# Side-chain changes in a minibinder against a PARP catalytic domain-containing protein

The target was a bacterial PARP catalytic domain-containing protein.

Target sequence: MDREMQRYEFPWPDSEKGYNLFPQQLEDDPNVLFHGTAAENFDAIVNEGFKSAAELGSGTDLDFKLSSISYAKSSNQSLAHVCQIRDNGNGGDYVVFAVEFVSIQVPGIRNNPIDIHVDNPNIKPTIIGYCEIPSNYVFR

Starting binder sequence: GLSSEERFVRALYRILSKFYEKINPEKASEEEFEKFLEEFKKEMSESEDVTPENLEKINKIENRNEYMAKVFYYLLS

The two are predicted to dock like this:
């Protein structure tokens, strides 16, 4: 079944419900991974795909380059990550994308128990969903 | 060689990968999480790749939410 990009309503995670953002079908699929980012990046990512920090850096700042993109194996990890970035004083609004790869067991992808790192820029996932993180959510 | 921050992140991956083969600390019972946290801190303290400054960051973790927020900040950044 082809998956279209869906907006998922924020489930207000807590210790009783768990911290996953998406339906269990997506959370349990080994080829579905998650990436949190500033909401200001949403349109660019939807229209152009995910890009490494090097591709997104300004031409005047050559010291800040990342050649790979990381994706978490559980959305709770991406949630915790963006909430910590926000709370460390970066502020702003955040979103977590759910993405689907044809395979993560290929050259150009470093596969760890917790996440993957995609080193090959030609390997791009399909965005299948997203969940907006309310600015007033406290990760507790 | 690697910077102290790169060594710290690699130690996190190495040590956590071992635990994740047996337990998911994010979903474990509170009793199992507390046991995991104690053992995790011990293994980090024994690693040559973890400086005292970086170890202090780990030793300040007291509960599951702090574990998730701090550890995934380092792993996913």
């Amino acid at each position: 079944m082809d998956r279209e990009m869906q907006r998922y309503e924020f489930p207000w995670p807590d210790s009783e419900k768990g911290y996953n953002l998406f339906p269990q079908q997506l959370e349990d699929d080994p080829n579905v991974l998650f990436h949190g980012t500033a909401a200001e990046n949403f349109d660019a990512i939807v229209n152009e795909g995910f890009k490494s920090a090097a591709e997104l850096g300004s031409g005047t700042d050559l010291d800040f380059k990342l050649s790979s993109i990381s994706y978490a194996k559980s959305s709770n990890q991406s949630l915790a990550h963006v909430c910590q970035i926000r709370d460390n004083g970066n502020g702003g609004d955040y979103v977590v994308f759910a993405v689907e790869f044809v395979s993560i067991q290929v050259p150009g992808i470093r596969n760890n128990p917790i996440d993957i790192h995609v080193d090959n820029p030609n390997i791009k996932p399909t965005i299948i969903g997203y969940c907006e993180i309310p600015s007033n959510y406290v990760f507790r | 060689g690697l910077s102290s921050e790169e060594r710290f992140v690699r130690a996190l991956y190495r040590i956590l990968s071992k635990f994740y083969e047996k337990i998911n600390p994010e979903k474990a019972s509170e009793e199992e999480f507390e046991k995991f946290l104690e053992e995790f801190k011990k293994e980090m303290s024994e690693s040559e790749d973890v400086t005292p400054e970086n170890l202090e960051k780990i030793n300040k973790i007291e509960n599951r939410n702090e574990y998730m927020a701090k550890v995934f900040y380092y792993l996913l950044s």

All structures and binding effects described here were computed, and none was measured experimentally.

## L16F + S77L

In the starting binder, the first template, helix 1 residue L16 rested against target I114, and terminal S77 hydrogen-bonded to target H81. With L16F + S77L, predicted binding deteriorated. No reliable binding arrangement emerged to show which change was responsible, and the template was kept.

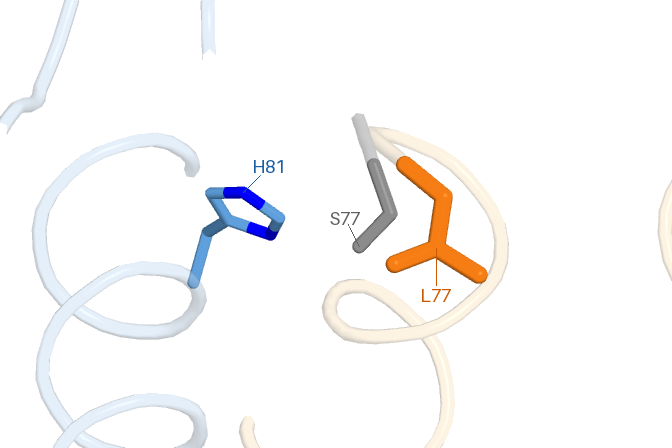
S77L beside target H81, with the old side chain gray, the new one orange and target residues blue. Only one of the repeated predictions is pictured each time, with dashes for its possible hydrogen bonds; only those that persist from model to model count as bonds in the text.

## F72N + L76Y

On binder helix 4, F72 touched target Q77, while L76 contacted target A72, Q77, H81 and D115 and made a backbone hydrogen bond with target S70. Relative to the template, F72N + L76Y weakened the predicted association. The candidate could not be placed with confidence, though trading two nonpolar side chains for more polar ones may have cost packing.

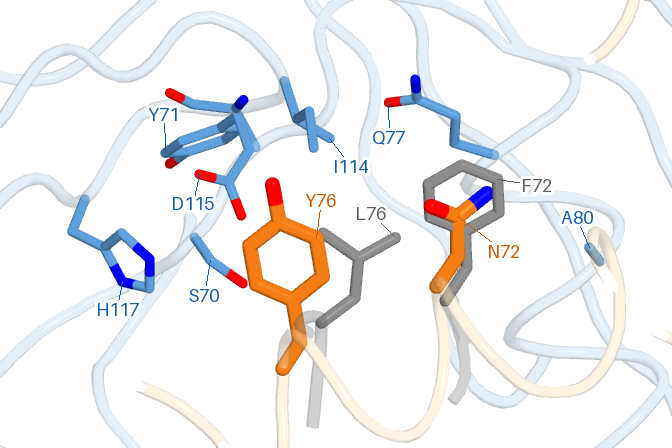
F72N + L76Y laid onto the template's pose, near target S70, Q77 and D115.

## S17T

Binder S17, on helix 1, lay against target P113. With S17T present, the binder's hold was predicted to tighten, and this candidate became the template. Threonine touched the same proline, and its extra methyl group may have fitted the nonpolar ring more closely.

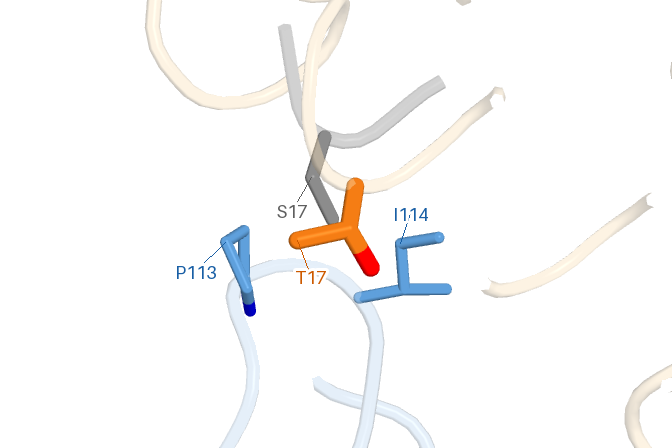
S17T beside target P113 and I114.

## F72Y + L76M

Binder F72 now contacted target Q77 and I114, while L76 met target A72, Q77, H81 and D115. When introduced together, F72Y + L76M severely impaired modelled binding. The binder adopted a different pose, in which Y72 kept both partners but M76 retained only H81. The reduced packing may explain the decline, although either change could have caused the repositioning.

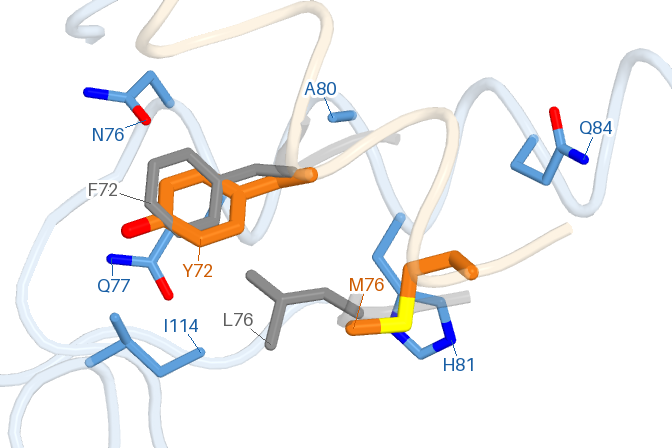
F72Y + L76M near target Q77, H81 and I114, with the old binder laid onto the new pose.

## L16I + Y73V

Binder L16 grazed target I114, and Y73, on helix 4, lay against target Q84 and I85 and hydrogen-bonded to target N88. The predicted affinity of L16I + Y73V sank far below the template's. No dependable pose was found. Valine lacks tyrosine's reach and hydroxyl, and both new residues are beta-branched, so lost contacts or less stable helices were plausible causes.

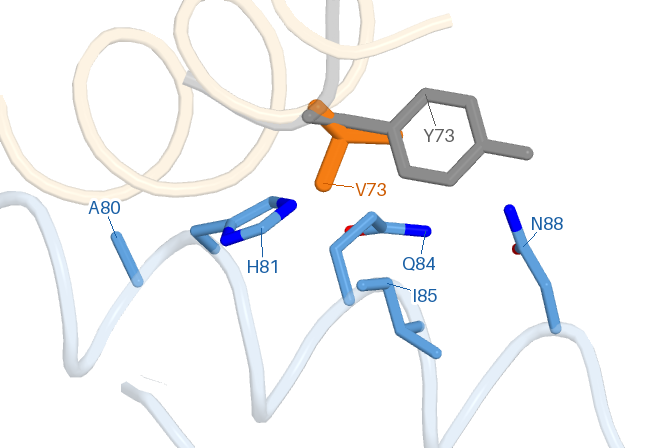
Y73V laid onto the template's pose, near target Q84, I85 and N88.

## N65D + A69R

On binder helix 4, N65 touched target Y19, F139 and R140, hydrogen-bonding to Y19 and the R140 backbone. Binder A69 touched only target F139. With N65D + A69R, the modelled interaction gained strength, and both changes entered the template.

The pose shifted. D65 kept the bond to Y19 and met target S15, while R69 reached Y19, F139 and R140 and took over the backbone bond. Arginine's long stem and hydrogen-bonding tip probably suited this partly aromatic patch, though neither change was tested alone. Elsewhere, binder Y13 and E21 gained contacts along target N112 to I114, binder E6 moved away from the like-charged target D63, and binder E26 lost target Q77.

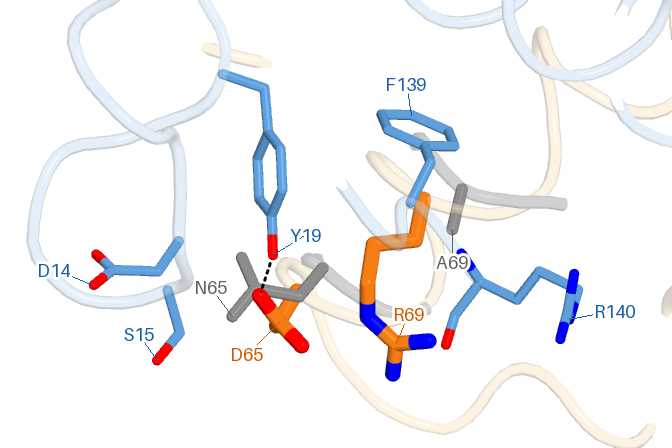
N65D + A69R near target S15, Y19, F139 and R140, with the old binder laid onto the new pose.

## T17S + L76F

Binder T17 rested on target P113, while L76 now only brushed target Q84. With T17S + L76F, predicted binding improved, and the pair was carried forward. S17 kept the proline contact, and F76 settled against target H81. Packing between these two aromatic rings was a plausible source of the gain, but its contribution was not isolated.

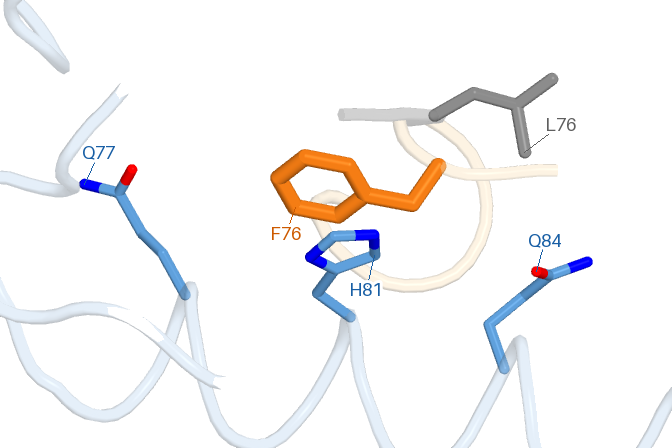
L76F among target Q77, H81 and Q84.

## Y13H

On binder helix 1, Y13 hydrogen-bonded to target N112 and D115 and leaned on I114 and D115. Relative to the template, Y13H greatly weakened the computed association. Histidine preserved both hydrogen bonds but packed only against N112, and binder E21, E26 and K27 lost their target contacts. The larger tyrosine ring apparently helped seat the binder in a way that hydrogen bonds alone could not.

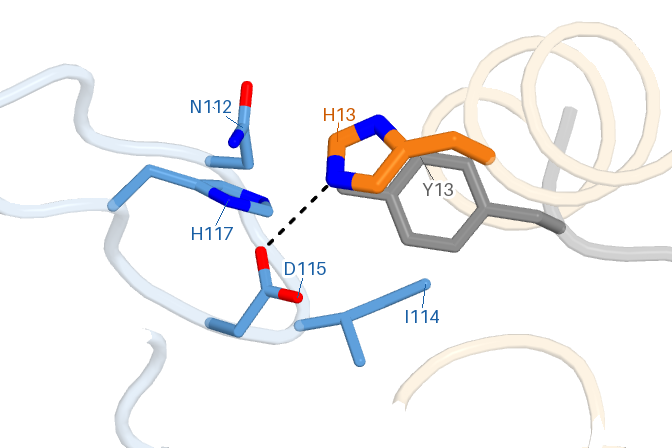
Y13H among target N112, I114, D115 and H117.

## S17T + R69P

Binder S17 touched target P113, and R69 lay along target Y19 and R140, bonding to the latter's backbone. With S17T + R69P present, the hold was expected to loosen. T17 added a contact with target I114, but P69 met target Y19 and F139 without the backbone bond, and binder D65 lost its bond to Y19. Proline, which disrupts helices, was the likelier cause, since threonine had helped an earlier template.

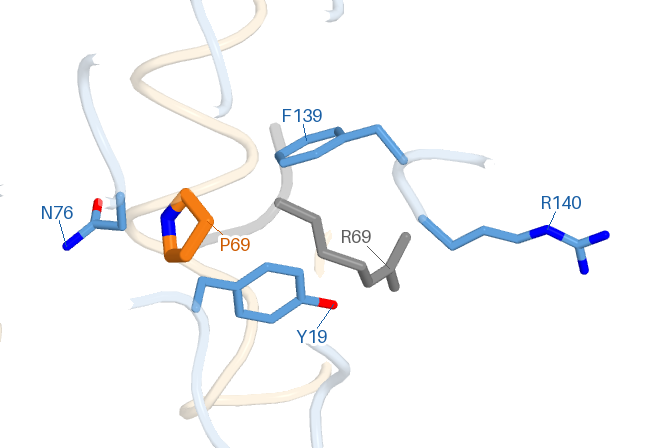
R69P near target Y19, F139 and R140.

## S77H

The binder's terminal S77 made only glancing contact with target Q84. When introduced alone, S77H impaired predicted binding. Histidine merely skimmed target Q84 and N88, and these contacts did not explain the loss.

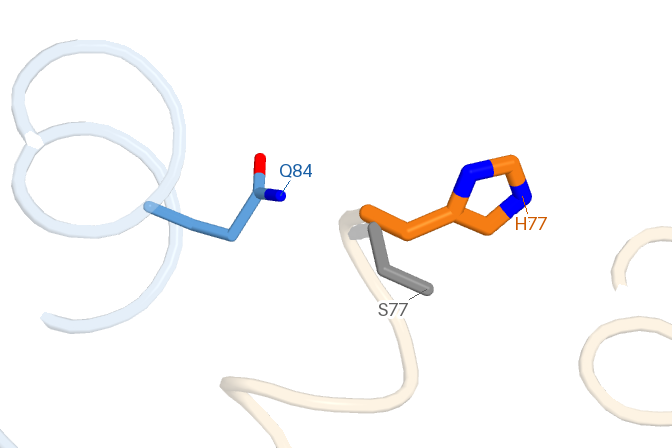
S77H beside target Q84.

## Y20E

Binder Y20, on helix 1, lay against target I114. The Y20E candidate's computed affinity fell far below the template's. Its placement was uncertain, but a charged carboxylate was probably a poor substitute for an aromatic ring against nonpolar isoleucine.

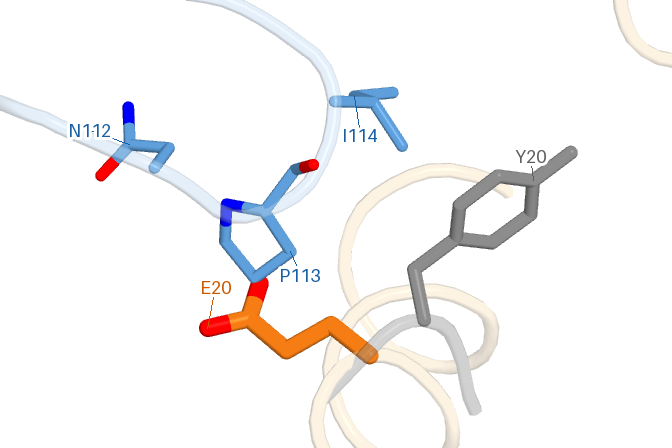
Y20E laid onto the template's pose, near target N112, P113 and I114.

## E21W + D65H

Binder E21, on helix 1, contacted target P113, while D65 touched target S15 and hydrogen-bonded to target Y19. With E21W + D65H, the modelled interaction lost much of its strength. No trustworthy pose remained. Both changes replaced an acid with a bulkier ring, and either might have crowded its site.

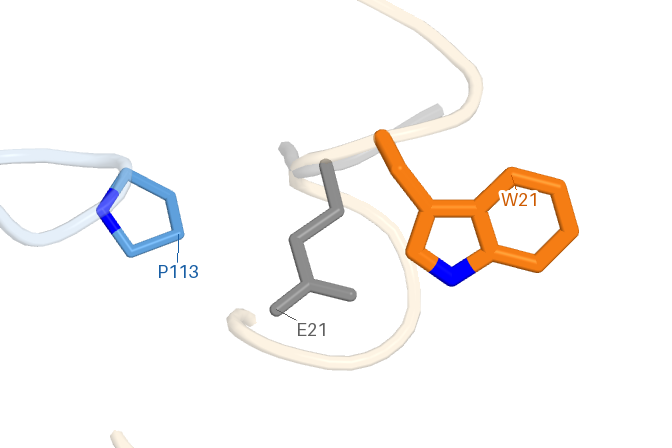
E21W laid onto the template's pose, beside target P113.

## Y20E + R69Y

Binder Y20 met target I114, and R69 met target Y19 and R140. With Y20E + R69Y, predicted binding deteriorated sharply, leaving no well-defined arrangement. Y20E alone had already caused a large loss, so the effect of tyrosine at position 69 could not be judged.

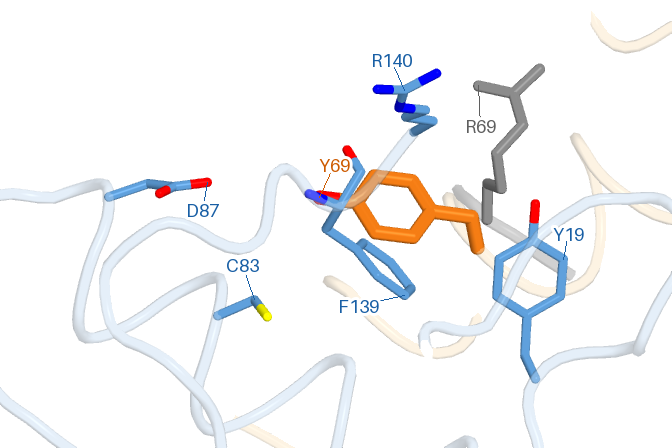
R69Y laid onto the template's pose, near target Y19, F139 and R140.

## L75R

Binder L75, on helix 4, lay just within reach of target I114. Relative to the template, L75R greatly weakened the predicted association. The candidate had no reliable placement. Arginine may have brought charge into a nonpolar spot or disturbed the binder's own helix packing.

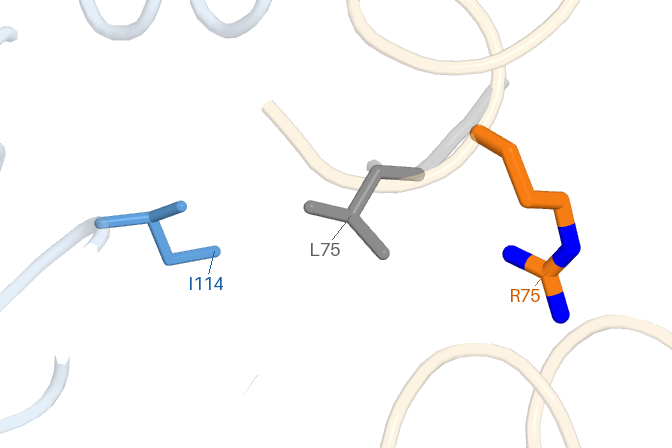
L75R beside target I114.

## E21F + R69V

Binder E21 touched target P113, and R69 contacted target Y19 and bonded to the target R140 backbone. With E21F + R69V present, the hold was predicted to loosen greatly. The new contacts could not be established. Valine's side chain cannot form that hydrogen bond, though phenylalanine's bulk might also have contributed.

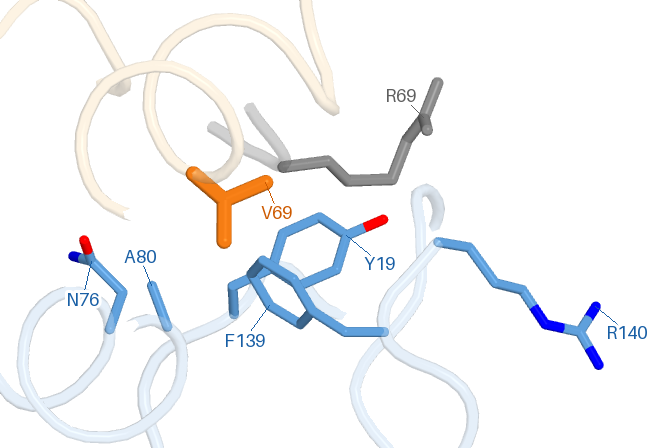
R69V laid onto the template's pose, near target Y19, F139 and R140.

## S17V + R69M

Binder S17 sat against target P113, and R69 against target Y19 and R140. When introduced together, S17V + R69M severely impaired modelled binding. V17 exchanged P113 for target N112 and I114. M69 kept both neighbours but lacked the backbone bond, and binder D65 lost its bond to Y19. These losses may have outweighed a new hydrogen bond between binder Y13 and target H117.

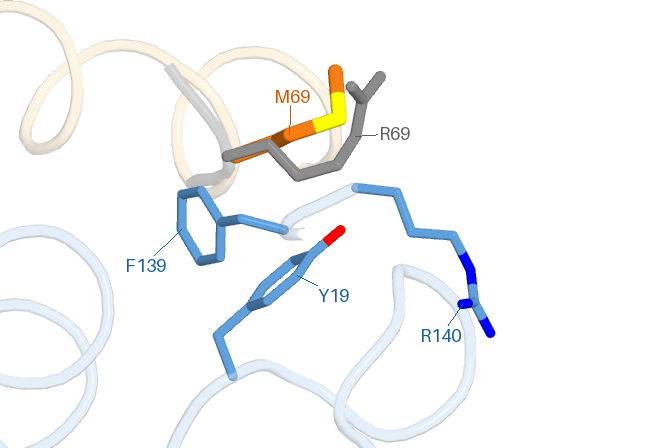
R69M among target Y19, F139 and R140.

## E21V + S77T

Binder E21 rested on target P113, and S77 grazed target Q84. The predicted affinity of E21V + S77T dropped far below the template's. No convincing pose emerged, so contacts could not explain the result.

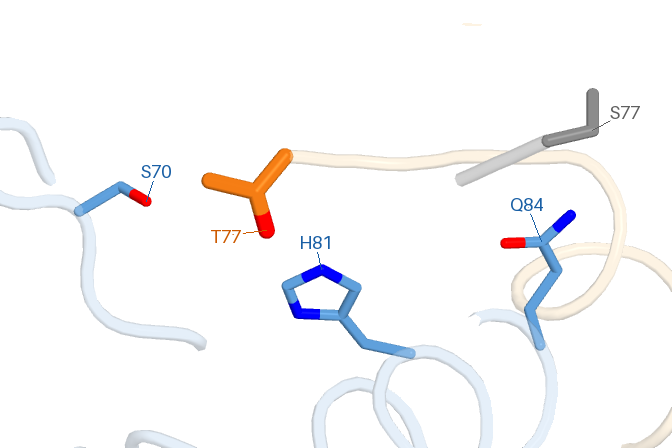
S77T laid onto the template's pose, near target S70, H81 and Q84.

## The resulting design

The best design was the template left by T17S + L76F. With position 17 back to serine, it differed from the start by N65D + A69R + L76F. It was predicted to bind far better than the starting binder, through a confidently modelled interface.

Final binder sequence: GLSSEERFVRALYRILSKFYEKINPEKASEEEFEKFLEEFKKEMSESEDVTPENLEKINKIENRDEYMRKVFYYLFS

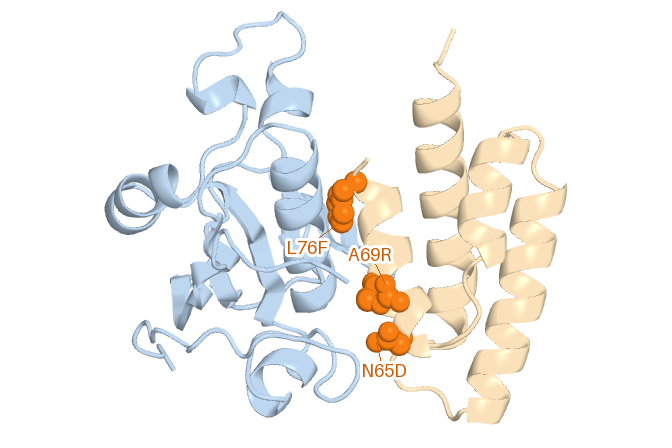
The final complex, with the target pale blue, the binder pale orange and side chains that differ from the start as orange spheres.

## What the predictions favored

On binder helix 1, the predictions favored tyrosines at 13 and 20 against target I114, with Y13 also hydrogen-bonding to target N112 and D115. Beside target P113, they favored a small hydroxyl-bearing residue at 17 and glutamate at 21, although E21 was only ever changed alongside another residue. In the following loop, the unchanged E26 hydrogen-bonded to target N76, and K27 formed a salt bridge with target D28.

On binder helix 4, they favored D65 and R69 together, supplying hydrogen bonds to target Y19 and the R140 backbone. Aromatic residues completed this face: F72 against target Q77, Y73 against target Q84, D87 and F139, and F76 against target H81.

The clearest changes to avoid, each tested alone, were histidine at binder position 13 or 77, glutamate at 20 and arginine at 75. The last two suggested keeping charge away from target I114. Every candidate that replaced binder L16, E21, D65, R69, F72 or Y73 also lost predicted binding, though paired changes left the individual costs uncertain.